Student: The target is a methylated-DNA-[protein]-cysteine S-methyltransferase DNA binding domain-containing protein from Chloroflexota, with this sequence: MPRTRLHPEFVAAVYTVVRAVPPGRVTTYGRVAALIPPPPSVDVRGYEQVKARWVGYAMADCPEDVPWQRVVNAAGRISPRPDEGPDLQRLLLLEEGVVFDKADRIDLARFGWEPDPGWHAANPGFLAPADGTDGQAVRDGRSR
The binder is a 112-residue nanobody, numbered sequentially along the chain shown, and it starts as: EVQLVESGGGLVQAGGSLRLSCVASGIITDLLNMAWYRQPPGNERDWVATIHGSVTTYADSVKGRFTVSRDNAKNTLYLQMNSLEPEDTATYYCWDRARKIWGQGTLVTVSS

Co-folded model of the target and the binder:
Amino acid sequence: MPRTRLHPEFVAAVYTVVRAVPPGRVTTYGRVAALIPPPPSVDVRGYEQVKARWVGYAMADCPEDVPWQRVVNAAGRISPRPDEGPDLQRLLLLEEGVVFDKADRIDLARFGWEPDPGWHAANPGFLAPADGTDGQAVRDGRSR
Amino acid sequence: EVQLVESGGGLVQAGGSLRLSCVASGIITDLLNMAWYRQPPGNERDWVATIHGSVTTYADSVKGRFTVSRDNAKNTLYLQMNSLEPEDTATYYCWDRARKIWGQGTLVTVSS
């Protein structure tokens, strides 16, 4: 059974965030999810537990103009797409100047993208970081 | 409406070469994200090669022997196949990922 019960507003929000990631930068499923408020009728506590996975579902069937290659997991690893070859995401990121270490990970401190205040001002329906001091909303990376 | 038509298949001896073409009609913008697949007789369709913008990638079984390329002026995707082996015998299909459209296929038979 396909996972088609995602709220359309959530899916649109995912694509809005990912379209903003510039070439040579990456984000994670969790970082995207952290910007998106729970859709109407969704339990807030339950949403917090699943929202990163829901981003993954939305990305699996995203429009062609969405730069899907720039979304990686919390460890900085890519997700191969067998129907387009296992190396496509890596090669697209390499062409954009992203570097992988010997453990096949992307350094999220170096290549990670965070929306700036201008983007937040233009997109008021998205969550902003609650604090500017230590980035506690950034749970998809192990580093702070 | 977009259609993809493959051509260039045929019978060739092992060690030989063949060039496949996939001509797109109807939508004449670009062939930005395209792929070649093949289906051996009685088997599943297997991925062969992808071209996405300037990036190309290949299945391990064809690396070094096959080259995918594109001519946007002619709306044509090519697959150059060198050093052909009997295991390359299959119907070859082009795939437009953006539009989710398959071509009709062209048969390649490699005799030993």
Where do the two meet?

Tutor: On a target patch that mixes acid and grease. Loop residues D61, E64, D83 and E84 and helix residues D87 and E95 carry negative charge, while L88, L91, L92 and W68 offer hydrophobic surface. In the starting model, the binder's H52 and V55 in CDR2 rest on the leucines, S54 hydrogen-bonds to E95, and R97 in CDR3 forms a salt bridge with E84. Framework W47 covers E84, G85 and P86. All these structures and verdicts are computed; nobody has measured binding here.

Student: The first round pairs S54G in CDR2 with A98L in CDR3, where A98 sits against target E64. What happens?

Tutor: The pair comes out behind in the prediction, so the working design stays as it is. The model gives no reliable pose for the variant, so its new contacts can't be read. One likely factor is that glycine has no side chain with which to keep S54's hydrogen bond to E95, but the two effects can't be separated.

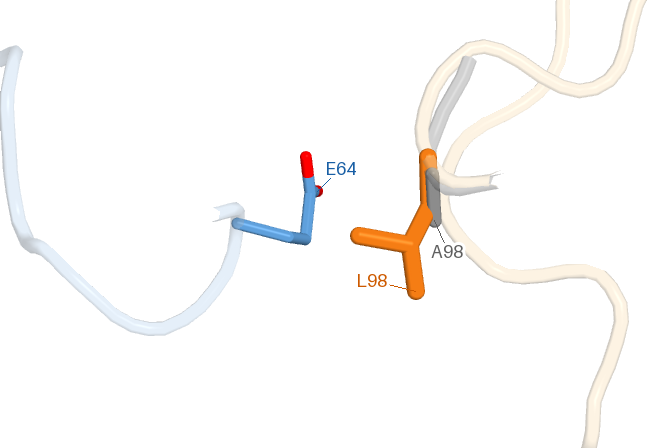
Binder A98L near target E64, with the old side chain gray, the new one orange and the target blue; the variant is laid onto the earlier pose. Each close-up shows one of several predicted models, with close polar atoms joined by dashes; the text counts only contacts that most of the models share.

Student: Next come S54T and R97L together. R97 touches E84 and also lies near R81, a like charge. Does leucine do better there?

Tutor: No, the pair is predicted to be deleterious and is dropped. Again the variant's pose is too uncertain to interpret. Leucine has no charge to offer E84, which may matter, though this round alone doesn't show which replacement is at fault.

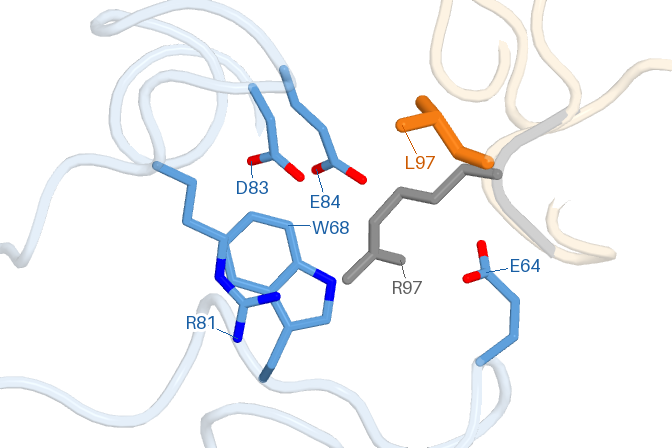
Binder R97L, laid onto the earlier pose, with target residues E64, W68, R81, D83 and E84.

Student: Then try R97S alone. Serine is small and polar; is that enough?

Tutor: It also falls behind in the prediction, and R97 stays. Here there is only one change to consider. Serine can't form the salt bridge to E84, so losing the positive charge is the probable reason, even without a dependable pose for the variant.

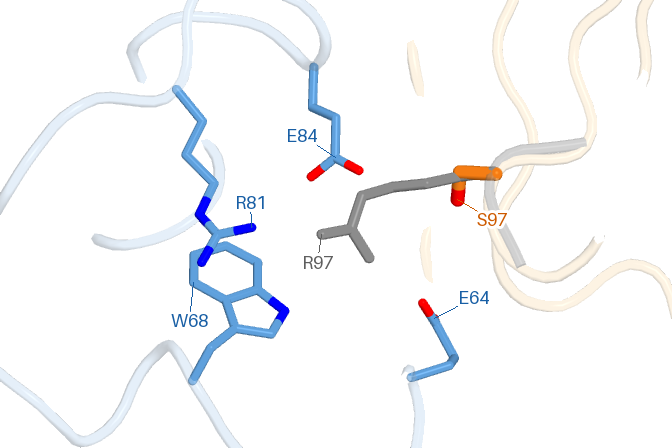
Binder R97S, laid onto the earlier pose, beside target E64, W68, R81 and E84.

Student: What about T57D with K100R? In the working design, T57 only grazes D87 and L91, and K100 only grazes D61.

Tutor: This round is predicted to be deleterious, and neither replacement is kept. K100R preserves the positive charge near D61, whereas T57D brings a negative charge towards D87, so repulsion there is a reasonable suspicion. Without a firm pose, it remains a suspicion.

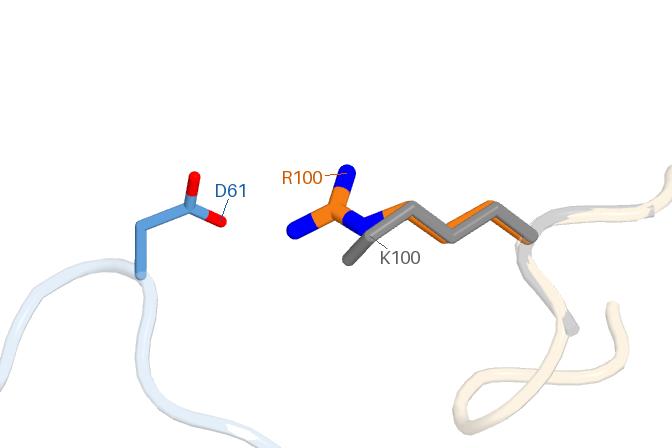
Binder K100R, laid onto the earlier pose, facing target D61.

Student: H52I and T57N are next. Shouldn't isoleucine suit L88 and L92, where H52 sits?

Tutor: You might expect so, yet the pair comes out behind and the working design is unchanged. The contacts don't explain it: the model isn't sure where the variant sits, and either replacement could be responsible.

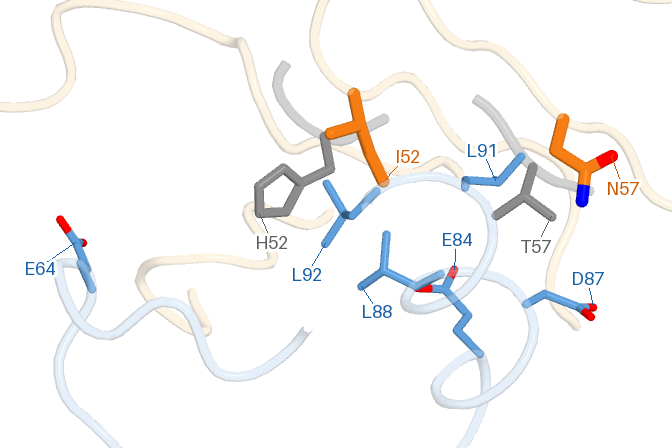
Binder H52I and T57N near target E64, E84, D87, L88, L91 and L92.

Student: S54T returns, this time alone. Does the extra methyl group disturb the hydrogen bond to E95?

Tutor: Apparently not. The replacement is predicted to be about neutral, and T54 still hydrogen-bonds to E95. Both side chains carry a hydroxyl, which fits that result. It also makes S54T an unlikely main culprit in its earlier pairing with R97L. With no gain, S54 stays.

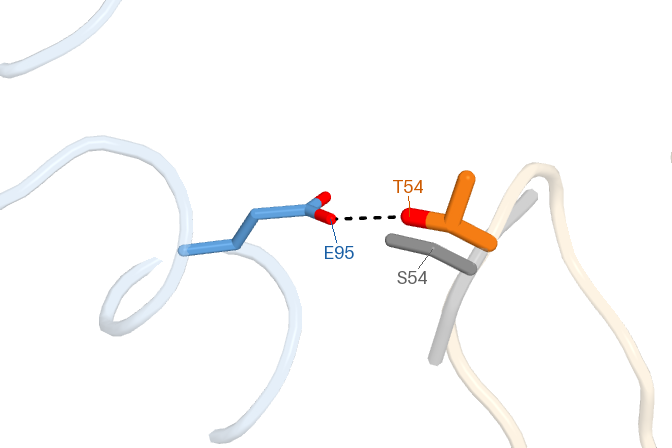
Binder S54T at target E95.

Student: Now N33R in CDR1 joins H52Y in CDR2. N33 just brushes E64, and H52 lies on L88 and L92. What do the larger side chains do?

Tutor: Together they are predicted to be strongly beneficial, so both enter the working design. R33 forms a salt bridge with E84 and lies against W68. Y52 keeps both leucines, adds contact with W68 and hydrogen-bonds to it. A positive charge beside an acid and an aromatic ring among greasy residues plausibly explain the gain, but the shares of the two can't be told apart.

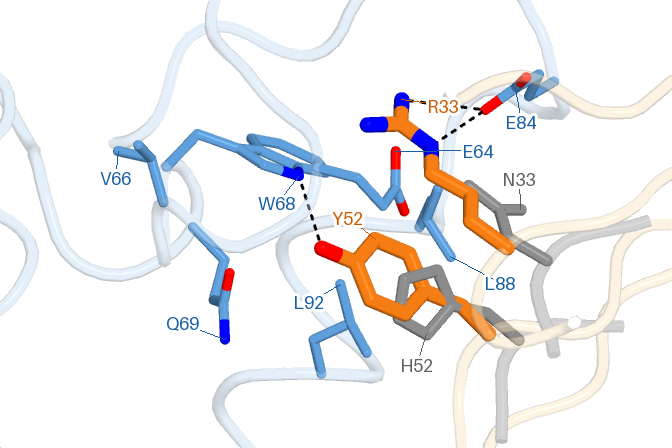
Binder H52Y and N33R among target E64, V66, W68, Q69, E84, L88 and L92.

Student: Could position 33 take an aromatic instead? This round tests R33Y with A98S.

Tutor: The pair comes out far behind, and R33 and A98 remain. Y33 manages a hydrogen bond to E84 and contact with L88, but the salt bridge and the W68 contact are gone. S98 still meets E64, now with a hydrogen bond. New contacts from T57 to L88 and from K63 to D87 don't rescue the prediction. Loss of charge at position 33 is the likeliest reason.

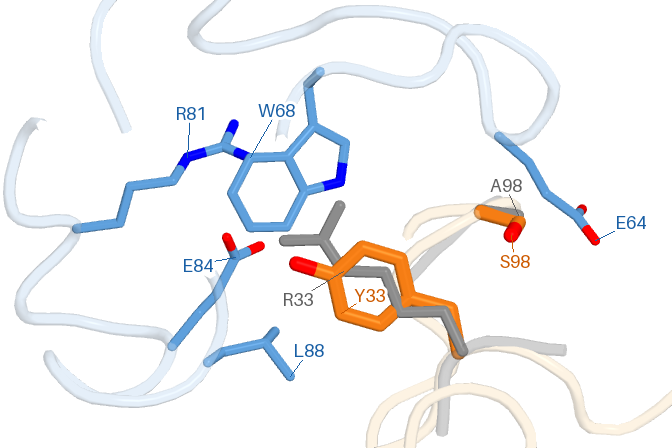
Binder R33Y and A98S near target E64, W68, R81, E84 and L88.

Student: And T50W with Y52V? T50 touches L88 and hydrogen-bonds to the backbone of E84.

Tutor: That round is predicted to be strongly deleterious, and both originals stay. Valine has neither the ring nor the hydroxyl that Y52 brings to W68, which may account for part of the drop. The variant's pose is unclear, so the effect of T50W can't be singled out.

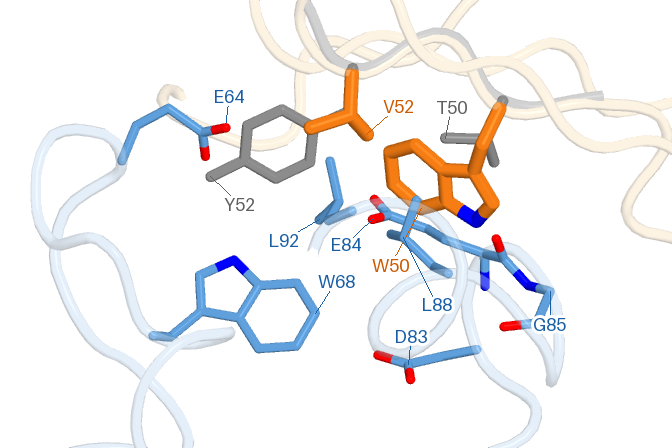
Binder Y52V and T50W, laid onto the earlier pose, with target E64, W68, D83, E84, G85, L88 and L92.

Student: R33Y appears again, now with A98R. Can an arginine at 98, near E64, make up for the one removed from 33?

Tutor: Not in the prediction, where the pair lands far behind and is rejected. The model doesn't place this variant confidently either. The result is consistent with the charge being needed at position 33 itself, though A98R may also do harm.

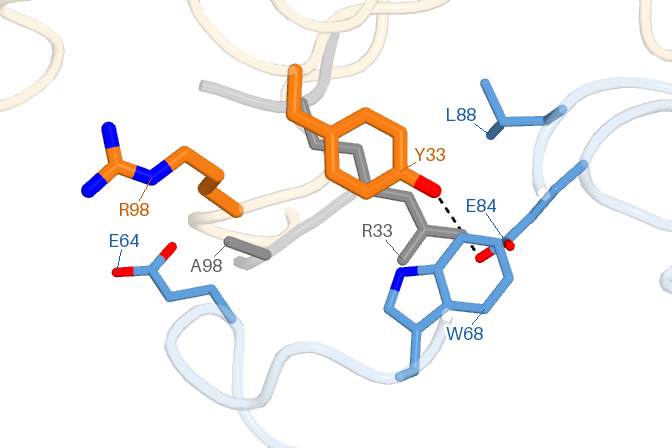
Binder R33Y and A98R near target E64, W68, E84 and L88.

Student: Y52F changes little but a hydroxyl, and S54K puts a positive charge near E95. How does that pair fare?

Tutor: It is predicted to be deleterious, so Y52 and S54 stay. F52 still lies on W68 and L92 but loses the hydrogen bond to W68 and the contact with L88. K54 merely skims E95, so the opposite charge earns no salt bridge. Contacts made by T50 and by R97 with E84 also weaken. The missing hydroxyl is one plausible cause among several.

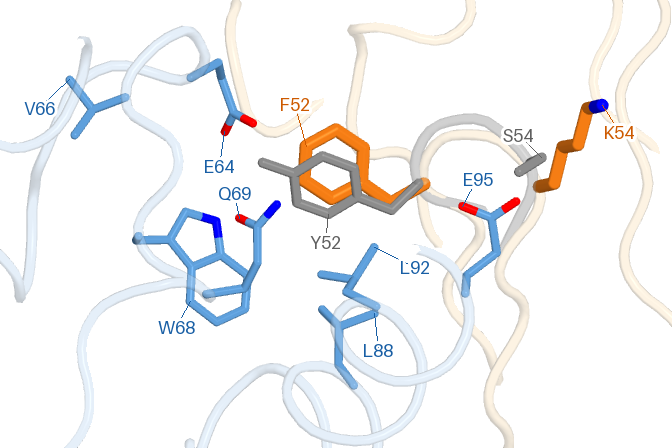
Binder Y52F and S54K with target E64, V66, W68, Q69, L88, L92 and E95.

Student: What if 54 becomes greasy? The round is S54L plus T57S, with T57 now resting on L91.

Tutor: It comes out behind, and the working design holds. L54 finds no lasting partner on the target, and S57 makes only light contacts. Leucine can't hydrogen-bond to E95 through its side chain, a probable factor, although T57S may contribute.

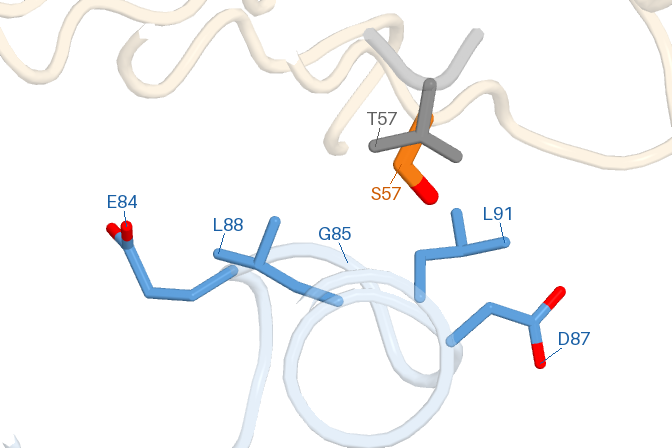
Binder T57S near target E84, G85, D87, L88 and L91.

Student: S54E on its own puts an acid next to the acid E95. Surely that matters?

Tutor: Surprisingly little: it is predicted to be roughly neutral, and S54 is kept. E54 loses the hydrogen bond and only skims E95. The contacts don't show why this costs nothing, but they do warn against treating that hydrogen bond as indispensable.

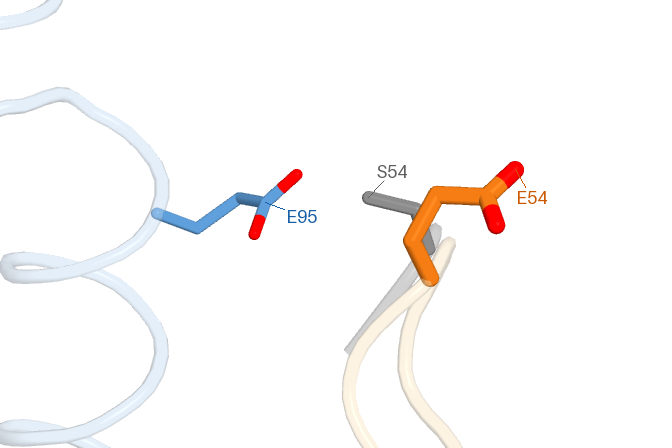
Binder S54E facing target E95.

Student: Next, D30N in CDR1 with A98F in CDR3. D30 has no steady partner, and A98 sits on E64.

Tutor: The pair comes out ahead, and both replacements join the working design. F98 reaches P63 as well as E64, and N30 lightly touches E64. More hydrophobic surface at 98 and one less negative charge near E64 are both plausible reasons, with no way to divide the credit. The gain comes despite the loss of T50's hydrogen bond and R97's salt bridge to E84 in this model.

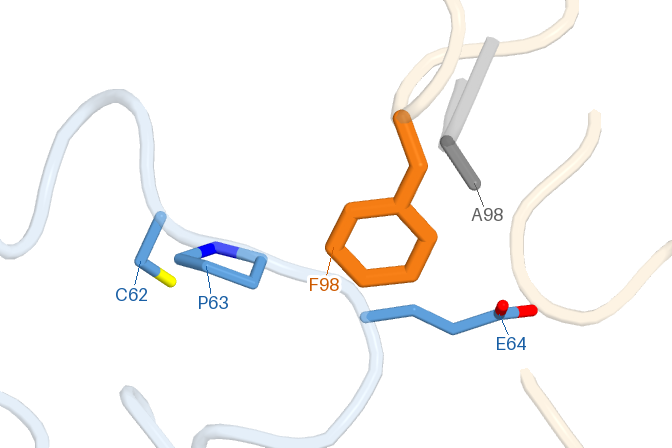
Binder A98F near target C62, P63 and E64.

Student: Y52T and K100I come together. K100 now forms a salt bridge with D61. Can the site spare these side chains?

Tutor: The prediction says no: the pair is strongly deleterious and is discarded. Threonine lacks the aromatic ring, and isoleucine lacks the charge that meets D61. Either loss could hurt, and the variant's uncertain pose doesn't settle which dominates.

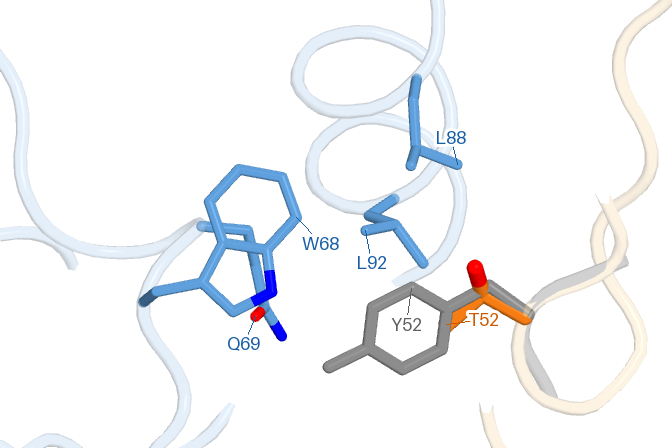
Binder Y52T, laid onto the earlier pose, with target W68, Q69, L88 and L92.

Student: L32N swaps a greasy CDR1 residue lying against E64 for a polar one. Better or worse?

Tutor: It is predicted to be beneficial, and N32 is carried forward. N32 itself touches E64 only lightly, but W47 regains P86, T50 regains its hydrogen bond to the backbone of E84, and T57 regains L91. A polar side chain probably suits the acid better than leucine does, though how it relates to those distant contacts is unclear.

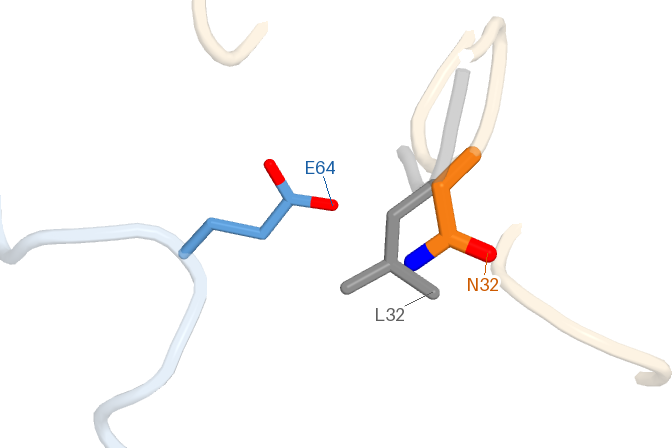
Binder L32N beside target E64.

Student: So which design stands best overall?

Tutor: The one carrying D30N, L32N, N33R, H52Y and A98F, which is predicted to be far ahead of the start: EVQLVESGGGLVQAGGSLRLSCVASGIITNLNRMAWYRQPPGNERDWVATIYGSVTTYADSVKGRFTVSRDNAKNTLYLQMNSLEPEDTATYYCWDRFRKIWGQGTLVTVSS

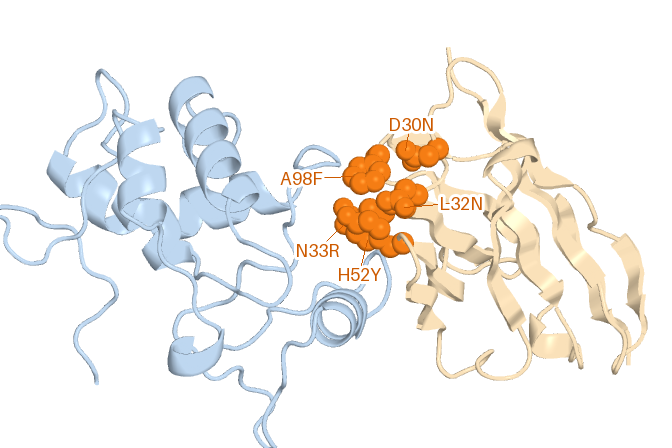
The whole final complex, with the target pale blue, the binder pale orange and the changed side chains as orange spheres.

Student: What does this target want from a binder?

Tutor: The predictions favor positive charge against its acidic loops. R97 meets D61, D83 and E84, and both replacements tried there fall behind. R33 meets E84, and tyrosine fails there in two pairings. K100 meets D61, but it was only tested alongside other changes.

Position 52 favors an aromatic side chain with a hydroxyl, since tyrosine spans W68, L88 and L92; phenylalanine, valine and threonine all lose ground there, always in pairs. Near E64, phenylalanine at 98 and asparagine at 30 arrive together in a favorable round, and asparagine at 32 helps on its own.

Position 54 is more forgiving: serine, threonine and glutamate score alike, while glycine, lysine and leucine appear only in losing pairs. What the predictions advise against is removing the arginines, stripping the ring from position 52, or assuming that an opposite charge nearby will always form a salt bridge.